The binder covers a patch of an IS200/IS605 family transposase from Phycisphaerae where a helix runs through a short loop into a strand, flanked by the N-terminal loop and a helix nearer the C-terminus. It is a nanobody of 124 residues.

Target sequence: MPRNVYWELHYHFVWRTKDNSPMLAPAVEQLTHKFLVHRALQTPEAIVHAVGGIEDHVHMAVSLPPTVQLAEWVGDLKGATSHHINHGPSGPGALAWQTGYGVVSFGKRDLPWVVEYVRNQREHHAAGRVQDRLERITQMEVSPPEGEPC

Starting design: QVQLQESGGGLVQAGESLRLSCAASGGTFSRYYMGWFRQAPGKEREFVASISGSGSTSYAMDFVKGRFTISRDNSKNTLYLQMNSLKPEDTAVYYCAAARGLLTDGDTEYVDYWGQGTQVTVSS

Predicted starting complex, target first:
């Protein structure tokens, strides 16, 4: 029997380009954000509230059902996106991601301001008004070496 | 799985008002971004207004500003469009839409469900 379950699960994801390289110049950024939305919506019942970022990182605000395995979901999303960009008009080597990501959950009351934060990333970073909790990636201070063994 | 049914269209005189409704069934209405689009004869379907599950609104920039108001009632699973000061150029079939992402610009690629449409005709 299919299970009817009520859920209200909101997540903020953040991840960076490889070595914090400014790979997300405006043209690459536009294509990347468009594809991220397209790919994320292939997940049944997913809601994409916002995608944003600056030259060296991405933020996403999403709602995902409890059946989604978050680590697999973001890993697949990152991999599919870099593959798409590197086989498109931007050419090979245009986009590579750093290993790792940050994820936090947030409540319904926070959704409007999280969406505003994600949508206005350039303004927030230019003014120094960043939210520490939404910028944190576990390996942000010490990035894993390239080619580190599994 | 979500079904959308518009109502409230009809023939009106310029300067009059109409309120469109869109009843939703199936799925979880409160999670969707809801919107109104319209299509005049011989033209492409165009964005009119959208509203998030929490009530945040967006409007097509110039032609609806100050005249149209989008709203939703999540307890009744119903979306509304109040249209005031109607003009002959507002004549179109109006469509309800549900999406799992922000509805802007007339990008319809991410609309999951469409209603059947309701005709609004504004005579001079």
């Amino acid at each position: 029997m299919p299970r009817n379950v009520y859920w209200e699960l909101h997540y903020h994801f953040v991840w960076r380009t490889k070595d914090n390289s400014p790979m997300l110049a405006p043209a690459v950024e536009q294509l990347t954000h468009k594809f991220l939305v397209h790919r994320a919506l292939q997940t049944p019942e997913a809601i994409v509230h916002a995608v944003g970022g600056i030259e060296d990182h991405v933020h996403m605000a999403v709602s995902l059902p409890p059946t989604v395995q978050l680590a697999e979901w973001v890993g697949d999303l990152k991999g599919a996106t870099s593959h798409h960009i590197n086989h498109g008009p931007s050419g090979p080597g245009a986009l590579a991601w750093q290993t790792g990501y940050g994820v936090v959950s947030f409540g319904k009351r926070d959704l409007p301001w999280v969406v505003e934060y994600v949508r206005n990333q350039r303004e927030h970073h230019a003014a120094g008004r960043v939210q520490d909790r939404l910028e944190r990636i576990t390996q942000m201070e010490v990035s894993p070496p390239e080619g580190e063994p599994c | 799985q979500v079904q959308l049914q518009e109502s409230g269209g009809g023939l009106v005189q310029a300067g009059e008002s109409l309120r469109l409704s869109c009843a939703a069934s199936g799925g979880t209405f409160s999670r969707y971004y809801m919107g109104w689009f319209r299509q005049a004869p011989g033209k492409e379907r165009e964005f009119v207004a959208s509203i998030s599950g929490s009530g945040s609104t967006s409007y097509a920039m110039d032609f609806v500003k100050g005249r149209f108001t989008i709203s939703r009632d999540n307890s009744k699973n119903t979306l509304y469009l109040q249209m005031n000061s109607l003009k002959p150029e507002d004549t179109a079939v109006y469509y309800c839409a549900a999406a799992r992402g922000l509805l802007t610009d007339g990008d319809t690629e991410y609309v999951d469900y469409w209603g059947q449409g309701t005709q609004v005709t504004v005579s001079s």

Numbering runs sequentially along each chain, without an antibody scheme. The structures and binding outcomes here all come from prediction, and nothing has been measured. Each variant is built on the best design so far, called the reference, and compared with it. Edits always refer to the binder.

## Variant 1: Leu102Pro

Leu102, in CDR3, initially rests against the target's Arg119. With proline here, predicted binding is improved, and this variant becomes the reference.

Pro102 packs against the target's His49 instead, and the binder's Tyr110 gains a contact with Val48 on the same strand. Proline restricts the backbone, so it may hold CDR3 in a shape that suits this strand.

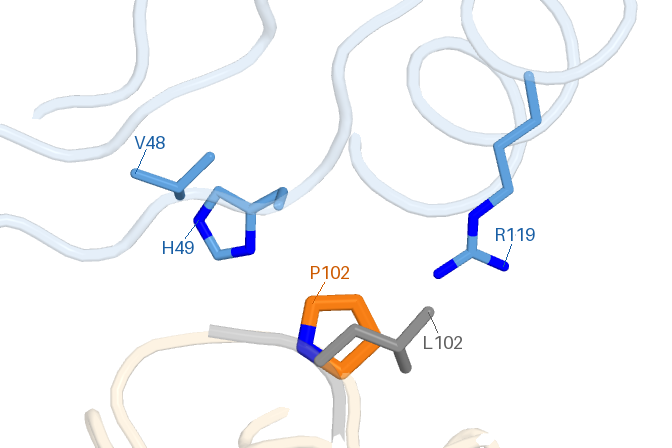
Leu102Pro near the target's Val48, His49 and Arg119, with the old side chain gray, the new one orange and target residues blue. In every panel, a dashed line is a polar contact in that particular model; the description keeps to bonds found in a majority of the models.

## Variant 2: Tyr110Phe

This edit removes the hydroxyl from Tyr110, a CDR3 residue lying against the target's Val37, Leu41 and Val48. Predicted binding is essentially unchanged, so the reference keeps tyrosine.

Phenylalanine still covers Val37 and Leu41, though not Val48. The hydroxyl appears to add little on this greasy face of the helix.

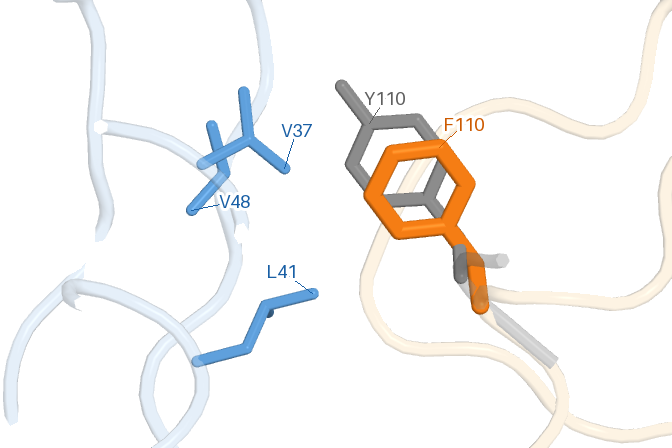
Tyr110Phe with the target's Val37, Leu41 and Val48.

## Variant 3: Ser58Thr + Gly101Val

Ser58 in CDR2 has no persistent contact with the target, while Gly101 in CDR3 only grazes its Ile47 and Val48. Together the edits are expected to enhance affinity greatly, and both enter the reference.

Val101 packs against the target's Leu41, Thr58 makes no lasting contact, and the binder's Tyr110 gives up Val48. Valine plausibly buries hydrophobic surface that glycine leaves open and stiffens the loop, but the gain belongs to the pair, since neither edit is tested alone.

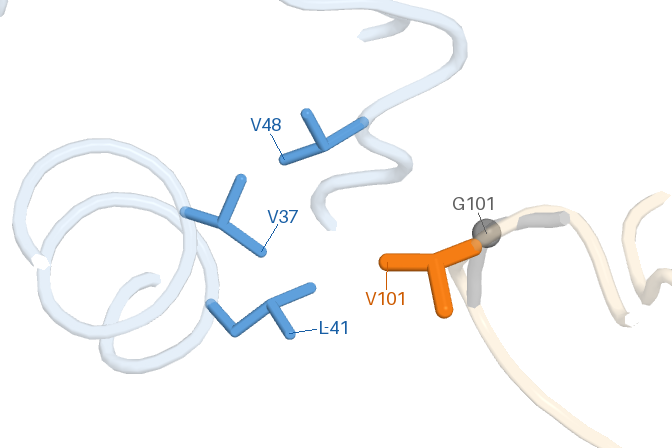
Gly101Val with the target's Val37, Leu41 and Val48.

## Variant 4: Gly106Glu

Gly106 lies further along CDR3 and has no regular partner on the target. Glutamate leaves predicted binding about where it was and is not kept.

The new side chain finds no partner either, so its charge probably stays in solvent.

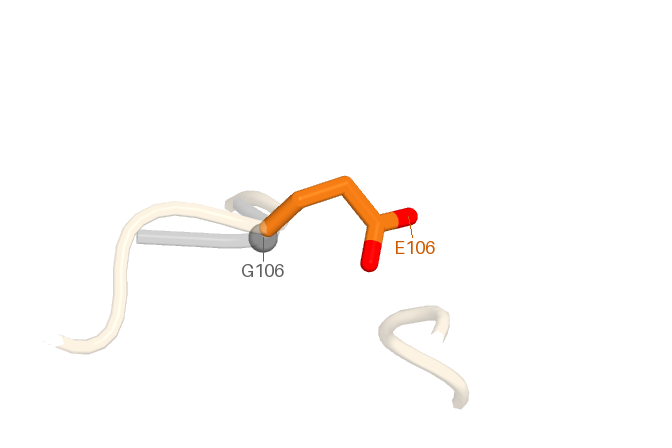
Gly106Glu, with no target residue close enough to draw.

## Variant 5: Arg100Tyr

Arg100 in CDR3 hydrogen-bonds to the backbone of the target's Leu41, Thr43 and Ala46 and packs against Leu41, Glu45, Ala46 and Ile47. Its own backbone pairs with that of the target's Val48. Putting tyrosine here sharply reduces predicted binding, and the reference stands.

The variant cannot be placed on the target with confidence. Where a helix ends, backbone carbonyls are left exposed, and arginine's guanidinium can donate to several at once. A single hydroxyl on a rigid ring is unlikely to reproduce that.

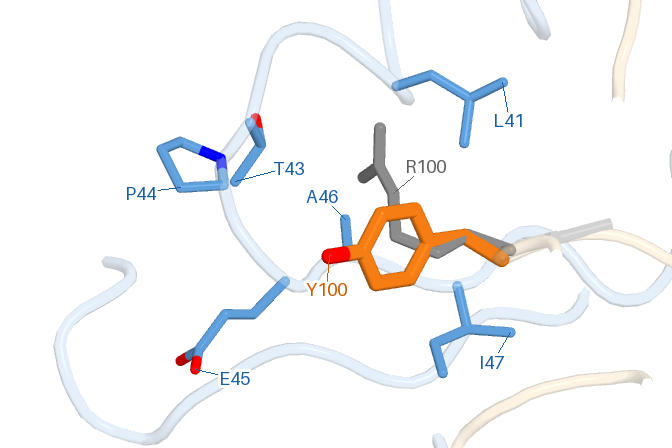
Arg100Tyr, laid onto the earlier design's pose, with the target's Leu41 and Thr43 through Ile47.

## Variant 6: Tyr59Phe

Tyr59, in CDR2, does not consistently touch the target. Predicted binding is much the same with phenylalanine, and the edit is set aside.

Phe59 also stays clear, which suggests that the hydroxyl has no job at the interface.

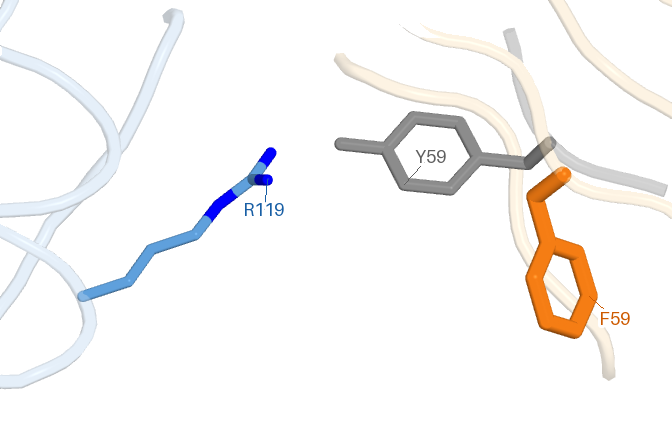
Tyr59Phe with the target's Arg119.

## Variant 7: Tyr33Met + Tyr110Asn

Tyr33 in CDR1 packs against the target's Ile47 and His49 and hydrogen-bonds to the histidine, while Tyr110 covers the target's Val37 and Leu41. Replacing both is expected to reduce affinity severely, so both tyrosines stay.

Met33 still touches His49 but loses the hydrogen bond and Ile47. The small, polar Asn110 only brushes Val37 and Leu41. Either loss could matter, and this variant cannot separate them.

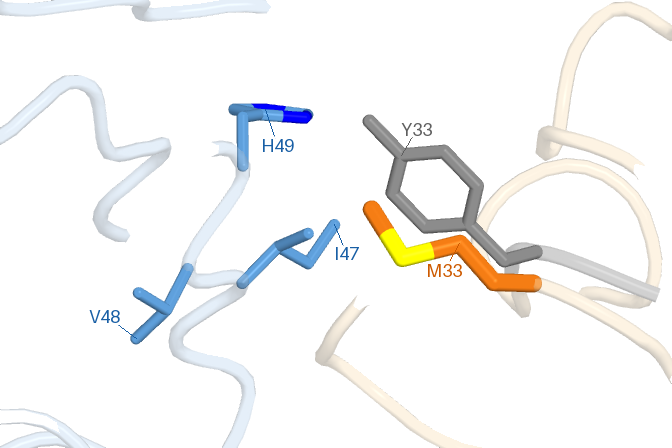
Tyr33Met with the target's Ile47, Val48 and His49.

## Variant 8: Arg31Val

Arg31 in CDR1 lies against the target's Trp7 and hydrogen-bonds to its backbone. Predicted binding is greatly reduced with valine, and arginine is retained.

Val31 touches the target's Ile47 and no longer reaches Trp7. A short hydrophobic side chain can neither donate the hydrogen bond nor lay a positive charge near the indole, and the new contact apparently does not compensate.

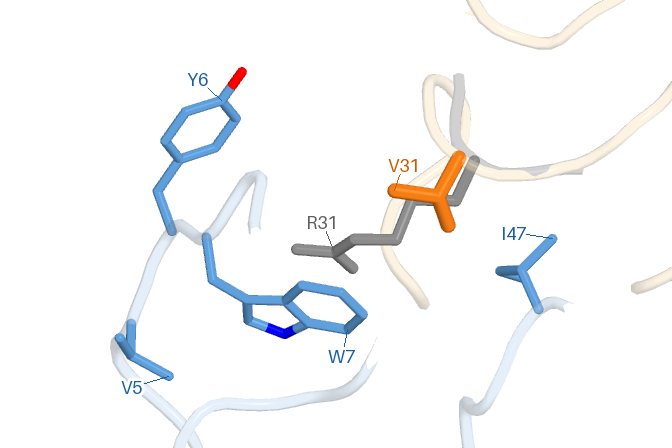
Arg31Val with the target's Val5, Tyr6, Trp7 and Ile47.

## Variant 9: Tyr33Gly + Arg100Leu

The binder's Tyr33 holds the target's Ile47 and His49, and its Arg100 binds the neighboring loop's backbone. The double edit brings a large reduction in predicted binding and is discarded.

No reliable binding arrangement emerges. Glycine removes the ring altogether and leucine has no side-chain donors, so both sets of interactions are presumably lost, with the share of each unknown.

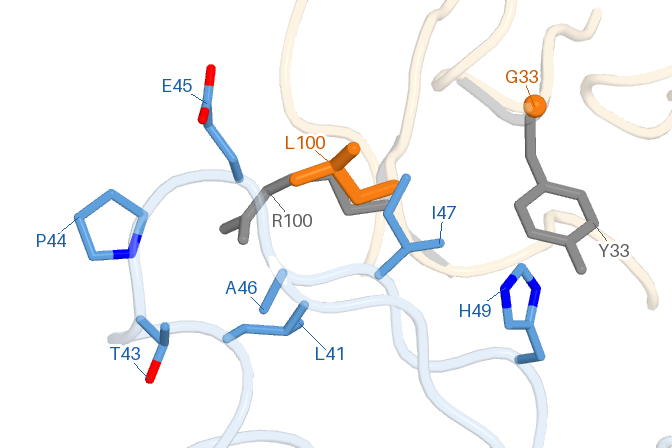
Tyr33Gly + Arg100Leu, laid onto the earlier design's pose, with the target's Leu41, Thr43 through Ile47, and His49.

## Variant 10: Ser56Asn + Arg100Gly

Ser56 in CDR2 just skims the target's Pro112, whereas Arg100 is hydrogen-bonded to the target's Leu41, Thr43 and Ala46. Here predicted binding is heavily reduced, and neither edit is carried forward.

The model settles on no convincing complex. Losing the arginine side chain is the likelier cause, given the result with tyrosine, although this pair alone cannot clear Asn56.

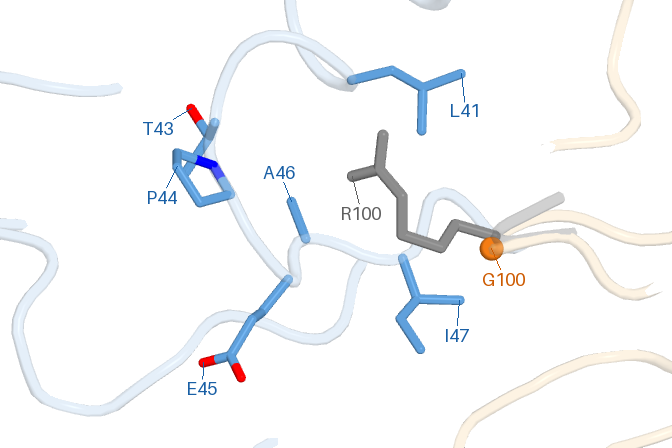
Arg100Gly, laid onto the earlier design's pose, with the target's Leu41 and Thr43 through Ile47.

## Variant 11: Tyr110Leu

The ring of Tyr110, which rests on the target's Val37 and Leu41, gives way to an aliphatic side chain. There is no appreciable change in predicted binding, and the reference stays as it is.

Leu110 packs against the target's His38 instead, on the same helix. An aromatic ring therefore seems unnecessary, and a sizable hydrophobic group may be enough.

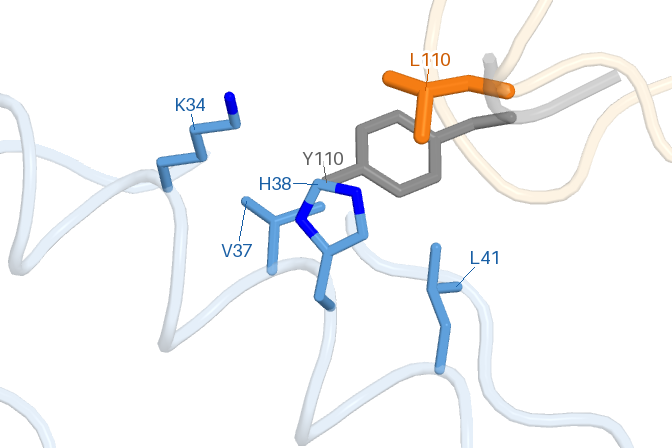
Tyr110Leu with the target's Lys34, Val37, His38 and Leu41.

## Variant 12: Tyr59Arg

Tyr59, which has no stable contact with the target, now becomes a long, positively charged residue. Predicted binding is effectively unchanged, and tyrosine remains.

Arg59 does not engage the target either. With phenylalanine also tolerated, this position looks peripheral to recognition.

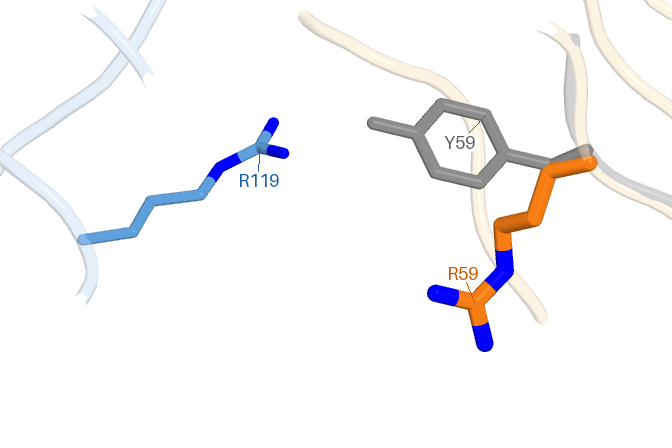
Tyr59Arg with the target's Arg119.

## Variant 13: Arg31Leu + Val101Phe

In the reference, Arg31 binds the target's Trp7 and Val101 sits against the target's Leu41. This combination is expected to reduce affinity and is not adopted.

Leu31 packs against Trp7 and Ile47 but makes no hydrogen bond, while Phe101 trades Leu41 for the target's Val37 and Val48. The drop is smaller than with Arg31Val, perhaps because leucine still reaches the tryptophan. Whether phenylalanine helps or hurts is unresolved.

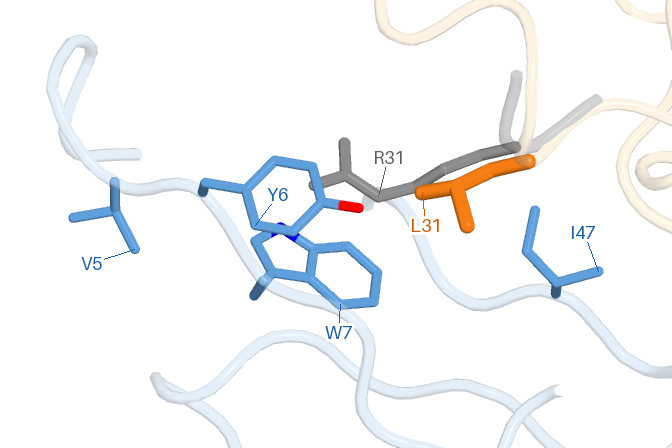
Arg31Leu with the target's Val5, Tyr6, Trp7 and Ile47.

## Variant 14: Arg31Thr

Threonine offers a short polar side chain in place of Arg31, with its packing and hydrogen bond at the target's Trp7. Predicted binding is markedly reduced, leaving the reference in place.

The binder's position on the target becomes uncertain. Threonine can donate a hydrogen bond but is probably too short to make this one, so polarity without reach seems insufficient.

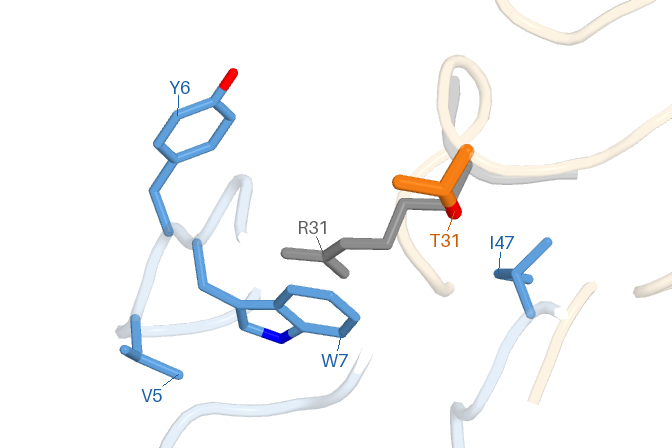
Arg31Thr with the target's Val5, Tyr6, Trp7 and Ile47.

## Variant 15: Arg31Ile + Arg100Met

These edits replace both the arginine at the target's Trp7 and the one bound to the target's Leu41, Thr43 and Ala46. The result is a steep reduction in predicted binding, and both arginines are kept.

No trustworthy complex is predicted. Methionine has some of arginine's length, but neither it nor isoleucine has a side-chain donor. That fits the earlier losses at both positions without showing which edit costs more.

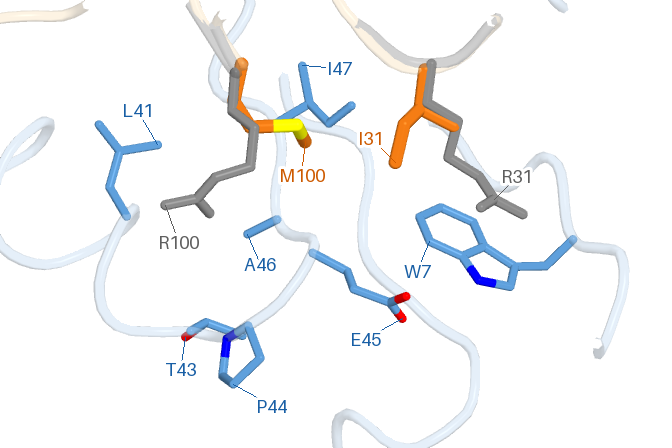
Arg31Ile + Arg100Met, laid onto the earlier design's pose, with the target's Trp7, Leu41 and Thr43 through Ile47.

## Variant 16: Ser56Asn

Ser56, in glancing contact with the target's Pro112, is edited on its own. Predicted binding holds about level, so serine stays.

Asn56 makes the same marginal contact. This points to Arg100Gly as the source of the loss in variant 10.

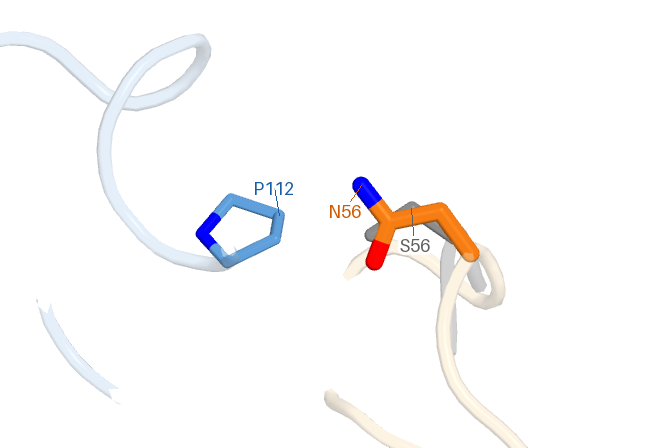
Ser56Asn with the target's Pro112.

## The final design

The best design is variant 3, which carries Ser58Thr + Gly101Val + Leu102Pro. Its predicted binding is greatly improved over the start, and its interface is modelled with confidence.

Final design: QVQLQESGGGLVQAGESLRLSCAASGGTFSRYYMGWFRQAPGKEREFVASISGSGSTTYAMDFVKGRFTISRDNSKNTLYLQMNSLKPEDTAVYYCAAARVPLTDGDTEYVDYWGQGTQVTVSS

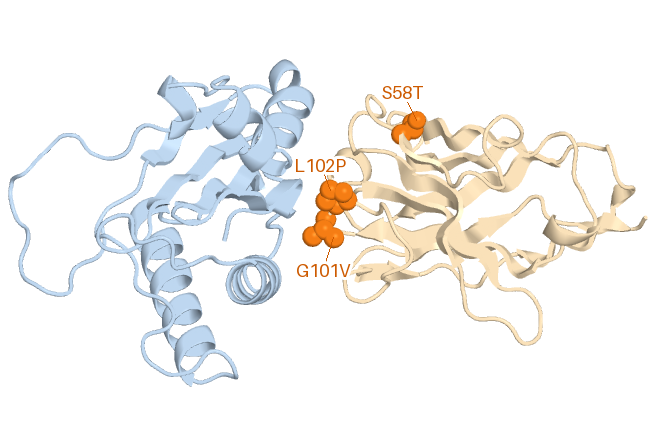
The whole final complex, with the target pale blue, the binder pale orange and side chains that differ from the start as orange spheres.

The predictions favor a binder that grips the target's backbone in two places and covers the hydrophobic surface nearby. Arginine at binder position 100 serves the backbone of the target's Leu41, Thr43 and Ala46, and arginine at 31 serves Trp7. Both sites appear to need a long hydrogen-bond donor.

Around these, the predictions favor proline at 102 against the target's His49 and valine at 101 against its Leu41, the latter supported only together with Thr58. Tyrosine at 33 suits the target's Ile47 and His49, though it is never edited alone. Position 110 accepts tyrosine, phenylalanine or leucine against the helix, while the single edits at 56, 59 and 106 make little difference.

The changes to avoid, by these predictions, are exchanging either arginine for a short or uncharged side chain and giving up Tyr33 together with the hydrophobic bulk at 110.